Mutating a minibinder against a bacterial LapB repeat-containing protein

The starting design is a helical minibinder of 84 residues that lays its second and third helices against a bacterial LapB repeat-containing protein. All structures and outcomes here come from prediction, and none from measurement.

Target, possibly a single domain: AISYPKNSTVDSQQFYTDVNAATDDGSPITSDFDTVVDFSTAGNYTVTLNSVNSDGVEANPVTVTVTVE

Starting binder: SEAERRAFARRVRRRMAAIEGSPAVTTPEDLREALTPLWDLLYEAARRNPGLRLVVLTLFEELEELARRLKARVRAIEEARAQQ

Structure prediction before any mutation:
């Protein structure tokens, strides 16, 4: 879980750094962070992070709760 | 198959282009409502069809980039509204 103040300007790349998200093989991380999180409205947002393996994206993505307060 | 992967990608990209061109997305809620079905579609495709996982990787990256562009547009719209 991670928290940001209202009206923060965090983009997805900063988010990945903040939560130490990385793939096992160095492939890029993607997520619905920019779709889901509304920094103008306090609340809890569930963000899904996608990673890859040798077959492509992993079938079972990971979720992170992002709190805006 | 490669043809199946290309057809799936074409369908998704057409939807992304339609959303990006639409004037209807002006709030964070509009953005979330417009794009969440595409995120769900990609998750389901990768989970149910291993043959699509590679193209879904590419499409996730494209969808994330679209989300970033729309988020910036929405922010600019909201800033303009706040100045009125």
């Amino acid at each position: 879980a991670i928290s940001y103040p209202k009206n923060s300007t965090v983009d997805s790349q900063q988010f990945y750094t903040d939560v130490n998200a990385a793939t096992d093989d160095g492939s890029p991380i993607t997520s619905d962070f920019d779709t889901v999180v509304d920094f103008s409205t306090a609340g809890n947002y569930t963000v899904t992070l996608n990673s890859v393996n040798s077959d492509g994206v992993e079938a079972n993505p990971v979720t992170v709760t992002v709190t805006v307060e | 198959s490669e043809a199946e992967r290309r057809a799936f990608a074409r369908r998704v990209r057409r939807r992304m282009a339609a959303i990006e061109g639409s004037p209807a997305v002006t709030t964070p809620e509009d953005l979330r409502e417009a794009l969440t079905p595409l995120w769900d579609l990609l998750y389901e495709a990768a989970r149910r069809n291993p043959g699509l996982r590679l193209v879904v990787l590419t499409l996730f990256e494209e969808l994330e980039e679209l989300a970033r562009r729309l988020k910036a547009r929405v922010r600019a719209i909201e800033e303009a509204r706040a100045q009125q």

On binder helix 2, Pro28 rests on target Asp38, Trp39 covers target Ser31, Asp32 and Thr35, and Tyr43 meets target Thr48 and Asn50. On helix 3, Arg53, Leu54 and Leu57 touch target Gly56, Asp55 and Val52 respectively, while Phe60 lies over target Thr30 and Asn50. Further along, Glu64 hydrogen-bonds to target Ser12 and Tyr16, and Ala67 and Lys71 meet target Asp34. Each trial mutates the current lead, the best binder so far, beginning with this one.

Trial 1. In the Val56Tyr and Arg68Leu variant, predicted recognition of the target is far poorer than in the current lead. On helix 3, Val56 has no lasting contact and Arg68 only grazes target Ser12 and Asp34. The variant cannot be placed reliably, which these sparse contacts do not explain.

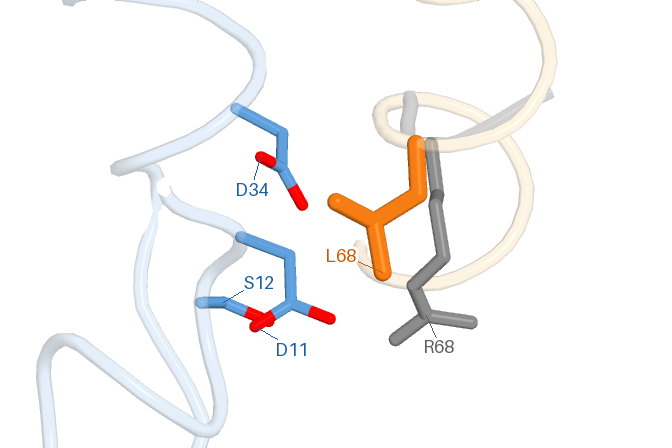
Arg68Leu overlaid on the lead's pose, with the old side chain gray, the new one orange, and target Asp11, Ser12 and Asp34 blue. Dashes in these pictures mark polar contacts in a single prediction; the text goes by what most predictions agree on, which may be fewer bonds.

Trial 2. For the binder carrying Arg47Tyr and Leu54Val, modelled association is about on par with the current lead, which stays. Position 47 on helix 2 makes no persistent contact either way. The shorter Val54 leaves target Asp55 and brushes Gly56, suggesting that the Asp55 contact is dispensable.

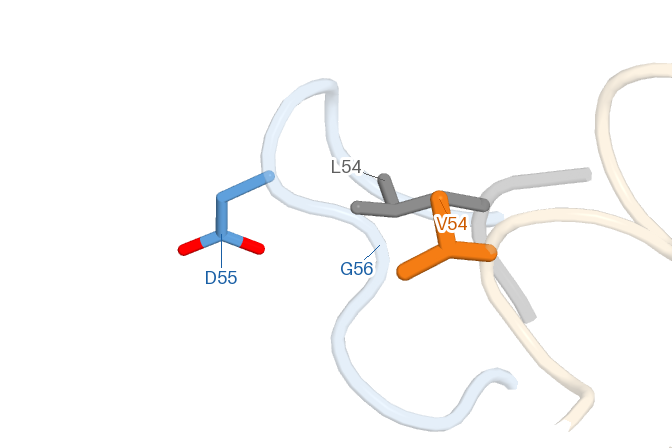
Leu54Val beside target Asp55 and Gly56.

Trial 3. When Arg32His and Trp39Tyr are introduced, the predicted complex is far weaker. No dependable pose emerges. Arg32 only skims target Thr35 and Val36, whereas Trp39 both covers and hydrogen-bonds to Thr35, a combination the smaller tyrosine ring may not reproduce.

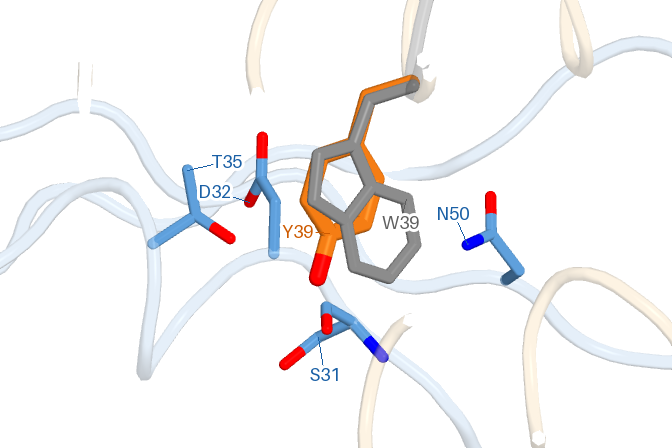
Trp39Tyr overlaid on the lead's pose, near target Ser31, Asp32 and Thr35.

Trial 4. Following Arg32Val and Leu54Arg, the target is expected to be bound far worse. The original residues sit by target Thr35 and Asp55 respectively, and their modest contacts do not account for the variant's lack of a clear placement.

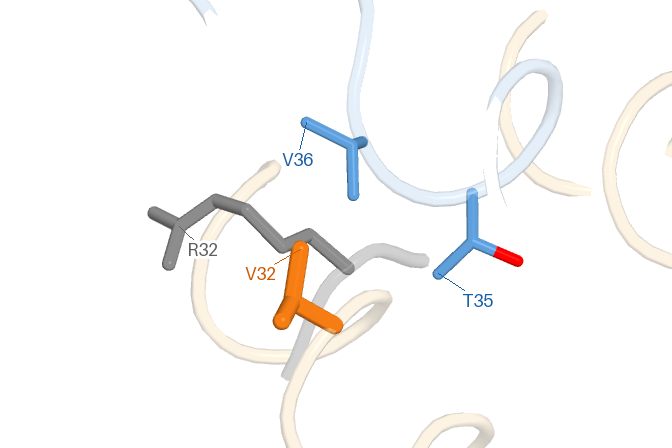
Arg32Val beside target Thr35 and Val36.

Trial 5. In the Tyr43Arg and Phe60Arg variant, computed recognition is much poorer. The aromatic rings against target strand residue Asn50 become flexible, charged chains, and the pose becomes uncertain. Either mutation, or their combination, could be responsible.

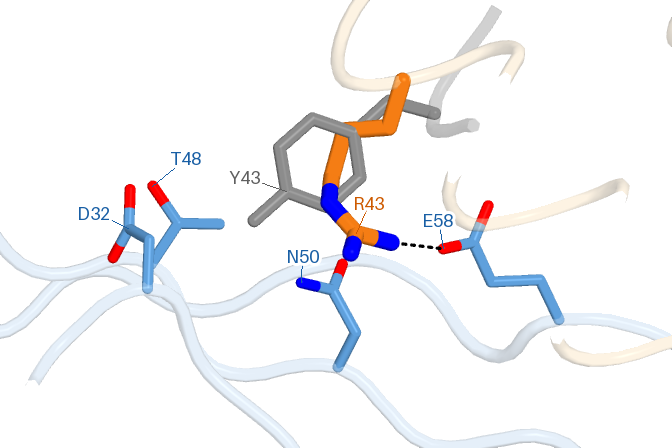
Tyr43Arg near target Asp32, Thr48, Asn50 and Glu58.

Trial 6. With Glu64Asp and Arg68Glu, predicted association is strongly disfavored. There is no trustworthy pose to inspect. Aspartate keeps the charge but may be too short to reach target Ser12 and Tyr16, and Glu68 could repel target Asp34.

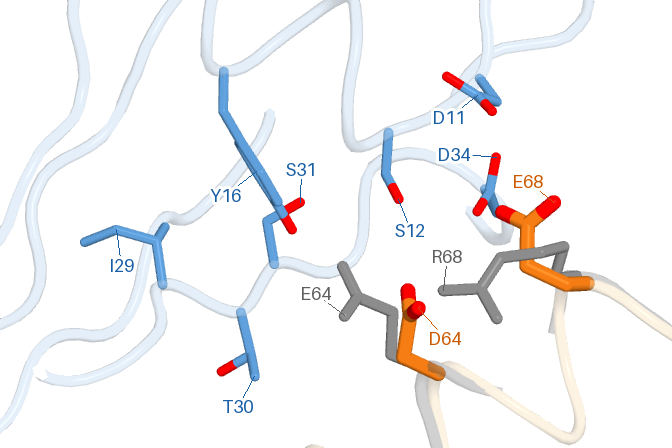
Glu64Asp and Arg68Glu overlaid on the lead's pose, near target Ser12, Tyr16 and Asp34.

Trial 7. When Arg47Phe and Lys71Tyr are introduced, the modelled complex is far weaker. Its arrangement is unresolved. Arg47 has no regular partner, but Lys71 forms a salt bridge with target Asp34 and a hydrogen bond to the target's Val10 backbone. Neutral tyrosine cannot supply that charge, a plausible cost.

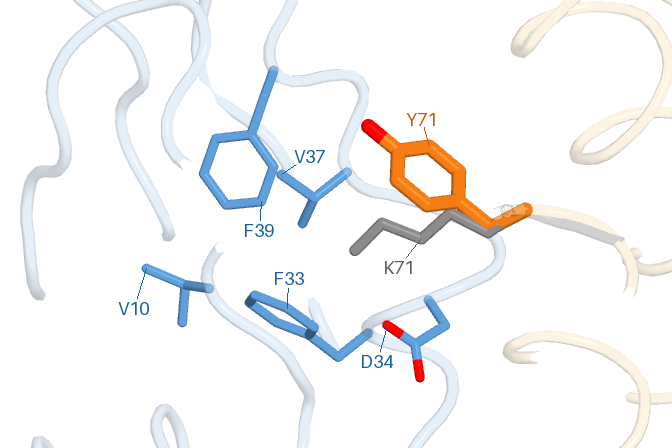
Lys71Tyr overlaid on the lead's pose, near target Val10 and Asp34.

Trial 8. Following Trp39Arg and Arg47Trp, the target is predicted to be bound much worse. The binder finds no convincing seat. It probably misses the broad ring over target Ser31, Asp32 and Thr35, and a tryptophan further along helix 2 does not compensate.

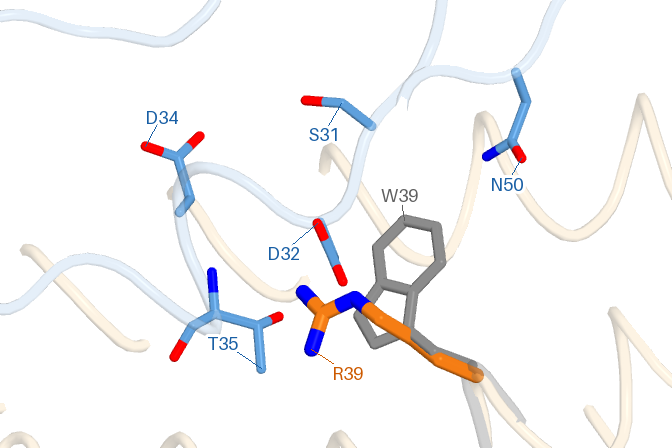
Trp39Arg overlaid on the lead's pose, near target Ser31, Asp32 and Thr35.

Trial 9. In the Leu31Tyr and Arg32His variant, predicted recognition is far poorer. Both original helix 2 residues lightly touch the target around Thr35, and the variant has no reliable pose. Tyrosine might crowd this edge, but the contacts leave the cause open.

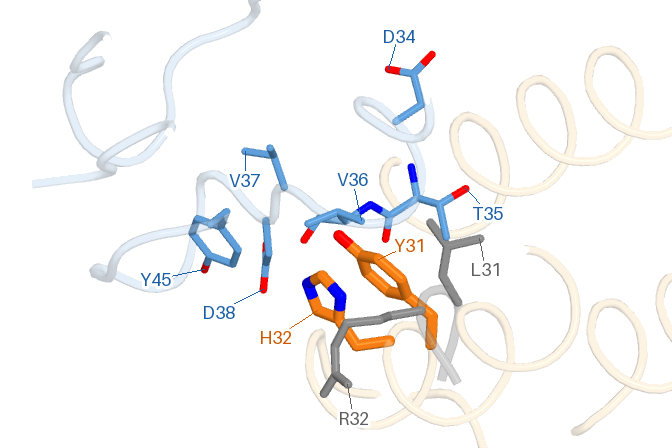
Leu31Tyr and Arg32His near target Asp34, Thr35 and Val36.

Trial 10. For the binder carrying Ala46Glu and Glu64Leu, computed association is heavily disfavored. Ala46 has no stable contact to lose. Leucine's side chain cannot make Glu64's hydrogen bonds to target Ser12, Tyr16 and the Ser31 backbone, which may be why the placement becomes doubtful.

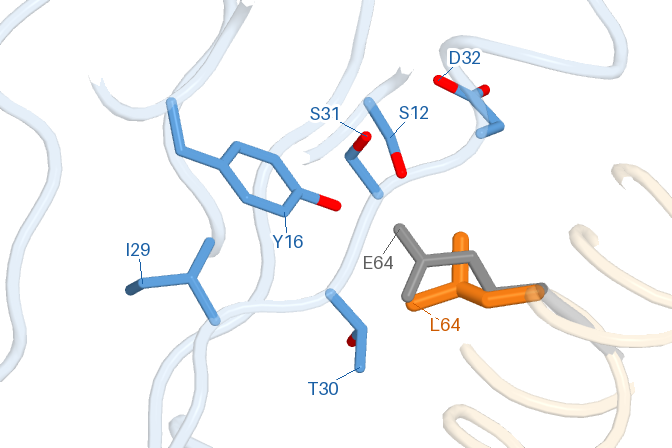
Glu64Leu overlaid on the lead's pose, near target Ser12, Tyr16 and Ser31.

Trial 11. When Leu57Gln and Phe60Arg are introduced, the predicted complex is tighter, and this variant becomes the current lead. Gln57 keeps leucine's contact with target Val52, adds Ser51, and hydrogen-bonds to Thr30 and the Asn50 backbone. Arg60 still lies across target Thr30 and Asn50 but adds a salt bridge to Glu58. Binder Arg53 also leaves target Gly56 to pair with Glu58, while Tyr43 loses target Thr48 and Lys71 gains target Phe39. This polar patch seems to suit side chains that both pack and bond. Phe60Arg also appears in trial 5, so its effect may depend on its partner, or Tyr43Arg may explain that loss.

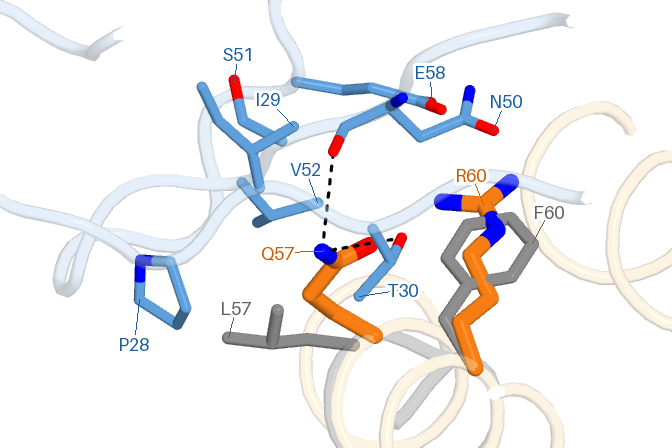
Leu57Gln and Phe60Arg with target Thr30, Asn50, Val52 and Glu58.

Trial 12. Following Arg53Gly and Glu61Gln, the target is expected to be bound better, and both mutations join the current lead. Gly53 gives up the salt bridge to target Glu58. Gln61 rests on target Pro28 and Thr30 as glutamate does, and Gln57 gains a hydrogen bond to the target's Pro28 backbone, though Lys71 leaves target Phe39. Removing a negative charge against an acidic target may help, but neither mutation is tested alone.

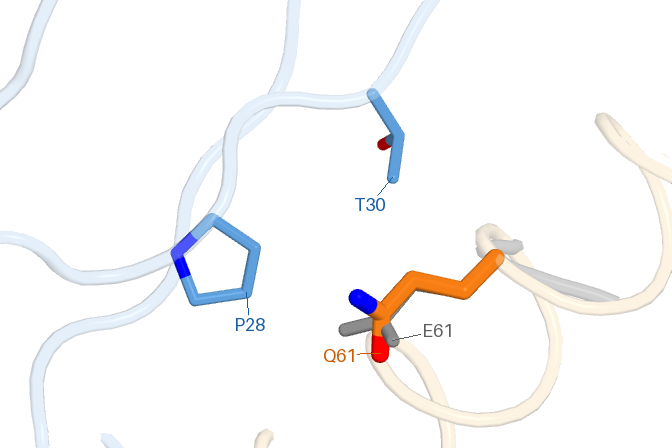
Glu61Gln beside target Pro28 and Thr30.

Trial 13. In the Gln57Arg and Arg60Gln variant, modelled recognition is poorer than in the current lead. Arg57 bonds to the target backbone at Val52 and Asn53 in place of glutamine's partners, and Gln60 retains only target Thr30, losing Asn50 and the Glu58 salt bridge. The amide and the charge appear not to be interchangeable.

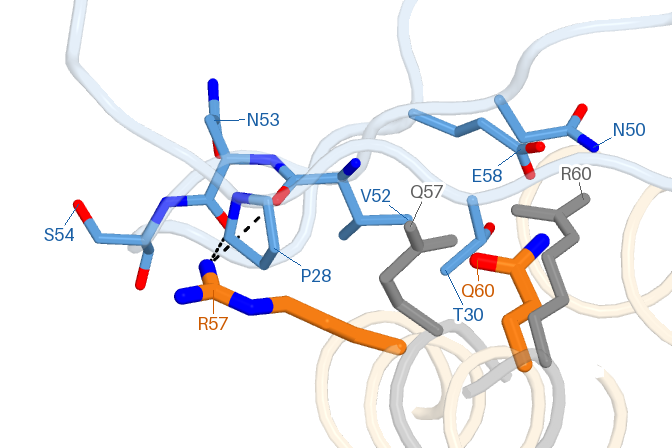
Gln57Arg and Arg60Gln with target Thr30, Val52, Asn53 and Glu58.

Trial 14. With Glu64Gln and Arg68Asn, predicted association is strongly disfavored. No firm pose remains. Glutamine has glutamate's reach, so the hydroxyls of target Ser12 and Tyr16 may prefer a charged acceptor, although losing Arg68's glancing contacts could also matter.

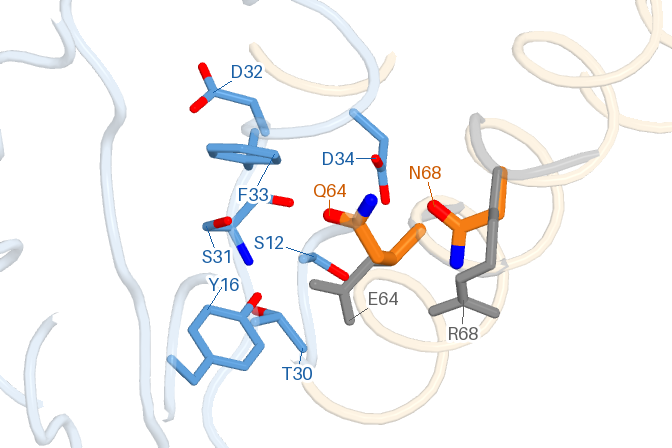
Glu64Gln and Arg68Asn overlaid on the lead's pose, near target Ser12, Tyr16 and Asp34.

Trial 15. When Glu64Phe and Ala67Ser are introduced, the computed complex is far weaker. Its geometry is uncertain. Phenylalanine offers no comparable hydrogen bonding to target Ser12 and Tyr16, again suggesting a need for glutamate. The effect of serine by target Asp34 cannot be separated.

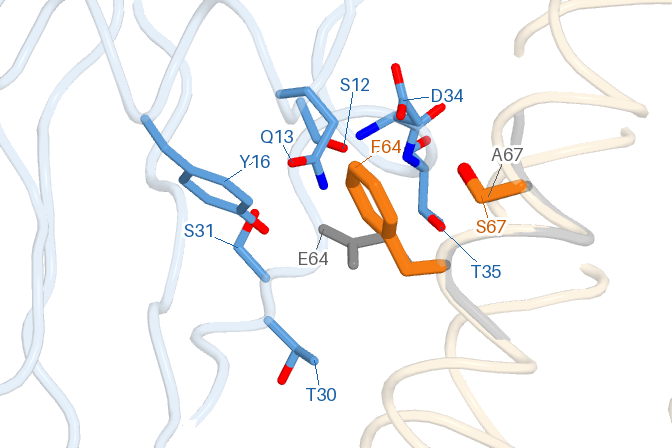
Glu64Phe and Ala67Ser overlaid on the lead's pose, near target Ser12, Tyr16 and Asp34.

Trial 16. Following Leu35Asn and Arg60Leu, the target is predicted to be bound far worse. Asn35 on helix 2 sits more firmly against target Thr35, but Leu60 keeps only target Thr30, and Gln57 loses its bonds to the target backbone. Arg60 may support its neighbour as well as pair with target Glu58.

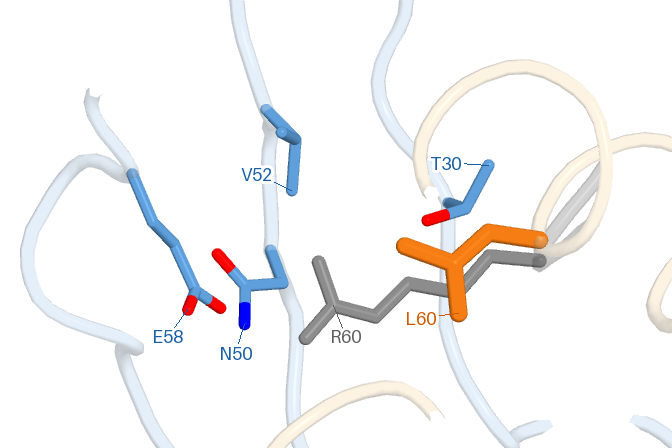
Arg60Leu with target Thr30, Asn50 and Glu58.

Trial 17. In the Arg60Lys and Lys71Arg variant, predicted recognition is far poorer. Both positions stay positive, yet the binder cannot be positioned with confidence. Side-chain shape probably matters at target Glu58, at Asp34, or at both.

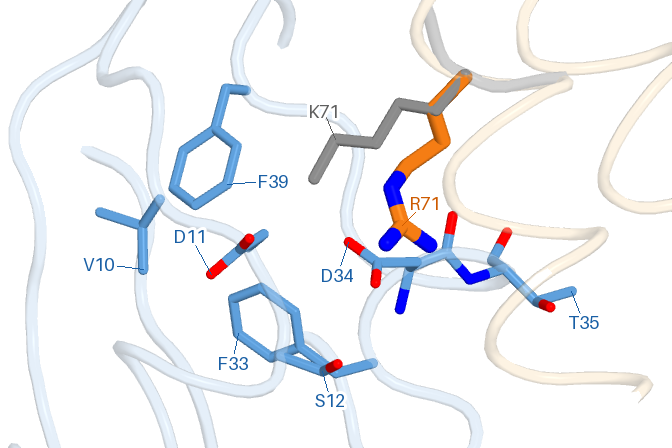
Lys71Arg overlaid on the lead's pose, near target Val10 and Asp34.

Trial 18. For the binder carrying Pro28Asn and Arg60Tyr, modelled association is heavily disfavored. Asn28 gains a hydrogen bond to target Asp38, and Tyr60 packs broadly and hydrogen-bonds to target Glu58. However, the Glu58 salt bridge and Gln57's hydrogen bonds disappear, which seems to outweigh the gains.

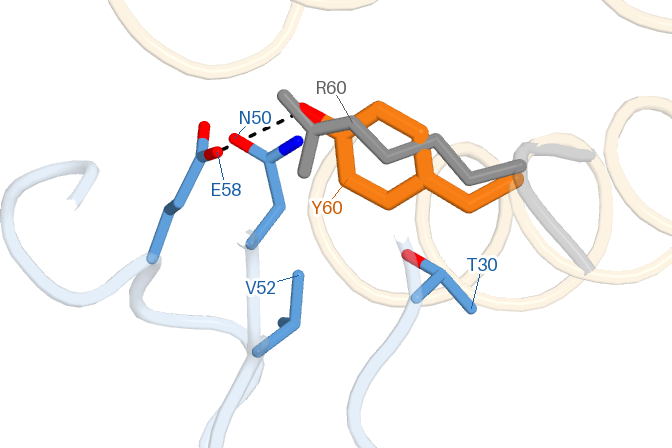
Arg60Tyr with target Thr30, Asn50, Val52 and Glu58.

Trial 19. When Gly53Arg and Leu54Arg are introduced, the predicted complex is weaker. Arg53 regains its salt bridge to target Glu58, and Arg54 stays against target Gly56 while bonding to the Asp55 backbone. These added contacts do not explain the decline.

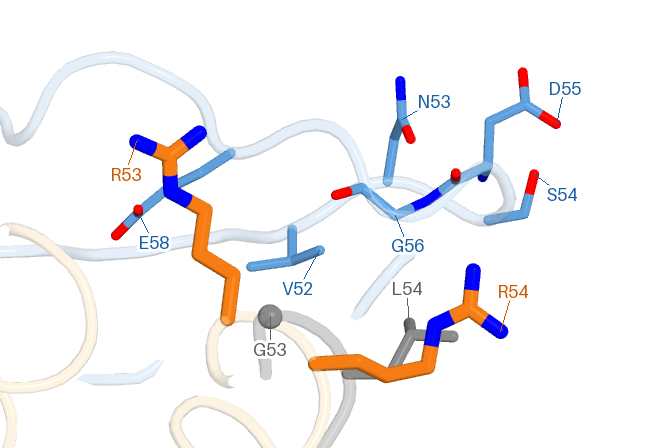
Gly53Arg and Leu54Arg with target Asp55, Gly56 and Glu58.

The best design overall comes from trial 12 and carries Arg53Gly, Leu57Gln, Phe60Arg and Glu61Gln. Its interface is modelled confidently, and its predicted binding is far better than that of the starting design.

Final binder: SEAERRAFARRVRRRMAAIEGSPAVTTPEDLREALTPLWDLLYEAARRNPGLGLVVQTLRQELEELARRLKARVRAIEEARAQQ

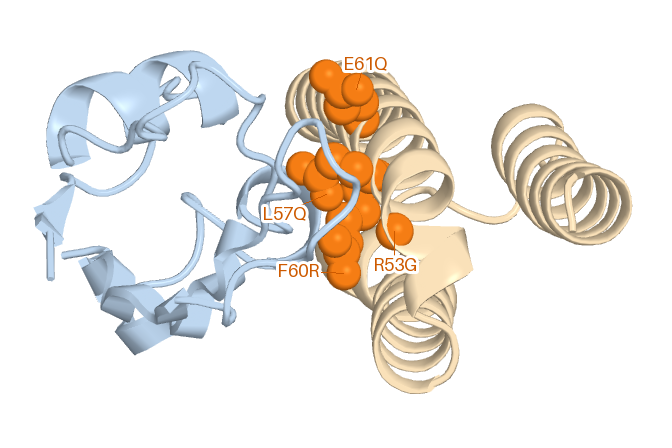
The final complex, with the target pale blue, the binder pale orange and the side chains that differ from the start as orange spheres.

Against this target, the predictions favor a polar face on binder helix 3. That means glutamine at 57 to bond with target Thr30 and nearby backbone, arginine at 60 for target Glu58, glutamate at 64 for target Ser12 and Tyr16, and lysine at 71 for target Asp34 and Val10. On helix 2, they favor Trp39's large ring over target Ser31, Asp32 and Thr35. Gly53 and a neutral Gln61 are favored together. Because the mutations come in pairs, each single-position preference is an inference.

The predictions argue against shortening or neutralizing Glu64, replacing Trp39, and adding contacts at the expense of Gln57's hydrogen bonds. Keeping a charge does not guarantee keeping the fit. Even the binder's lightly engaged Arg32 and Arg68 deserve caution, since every variant that changes either is predicted to bind far worse.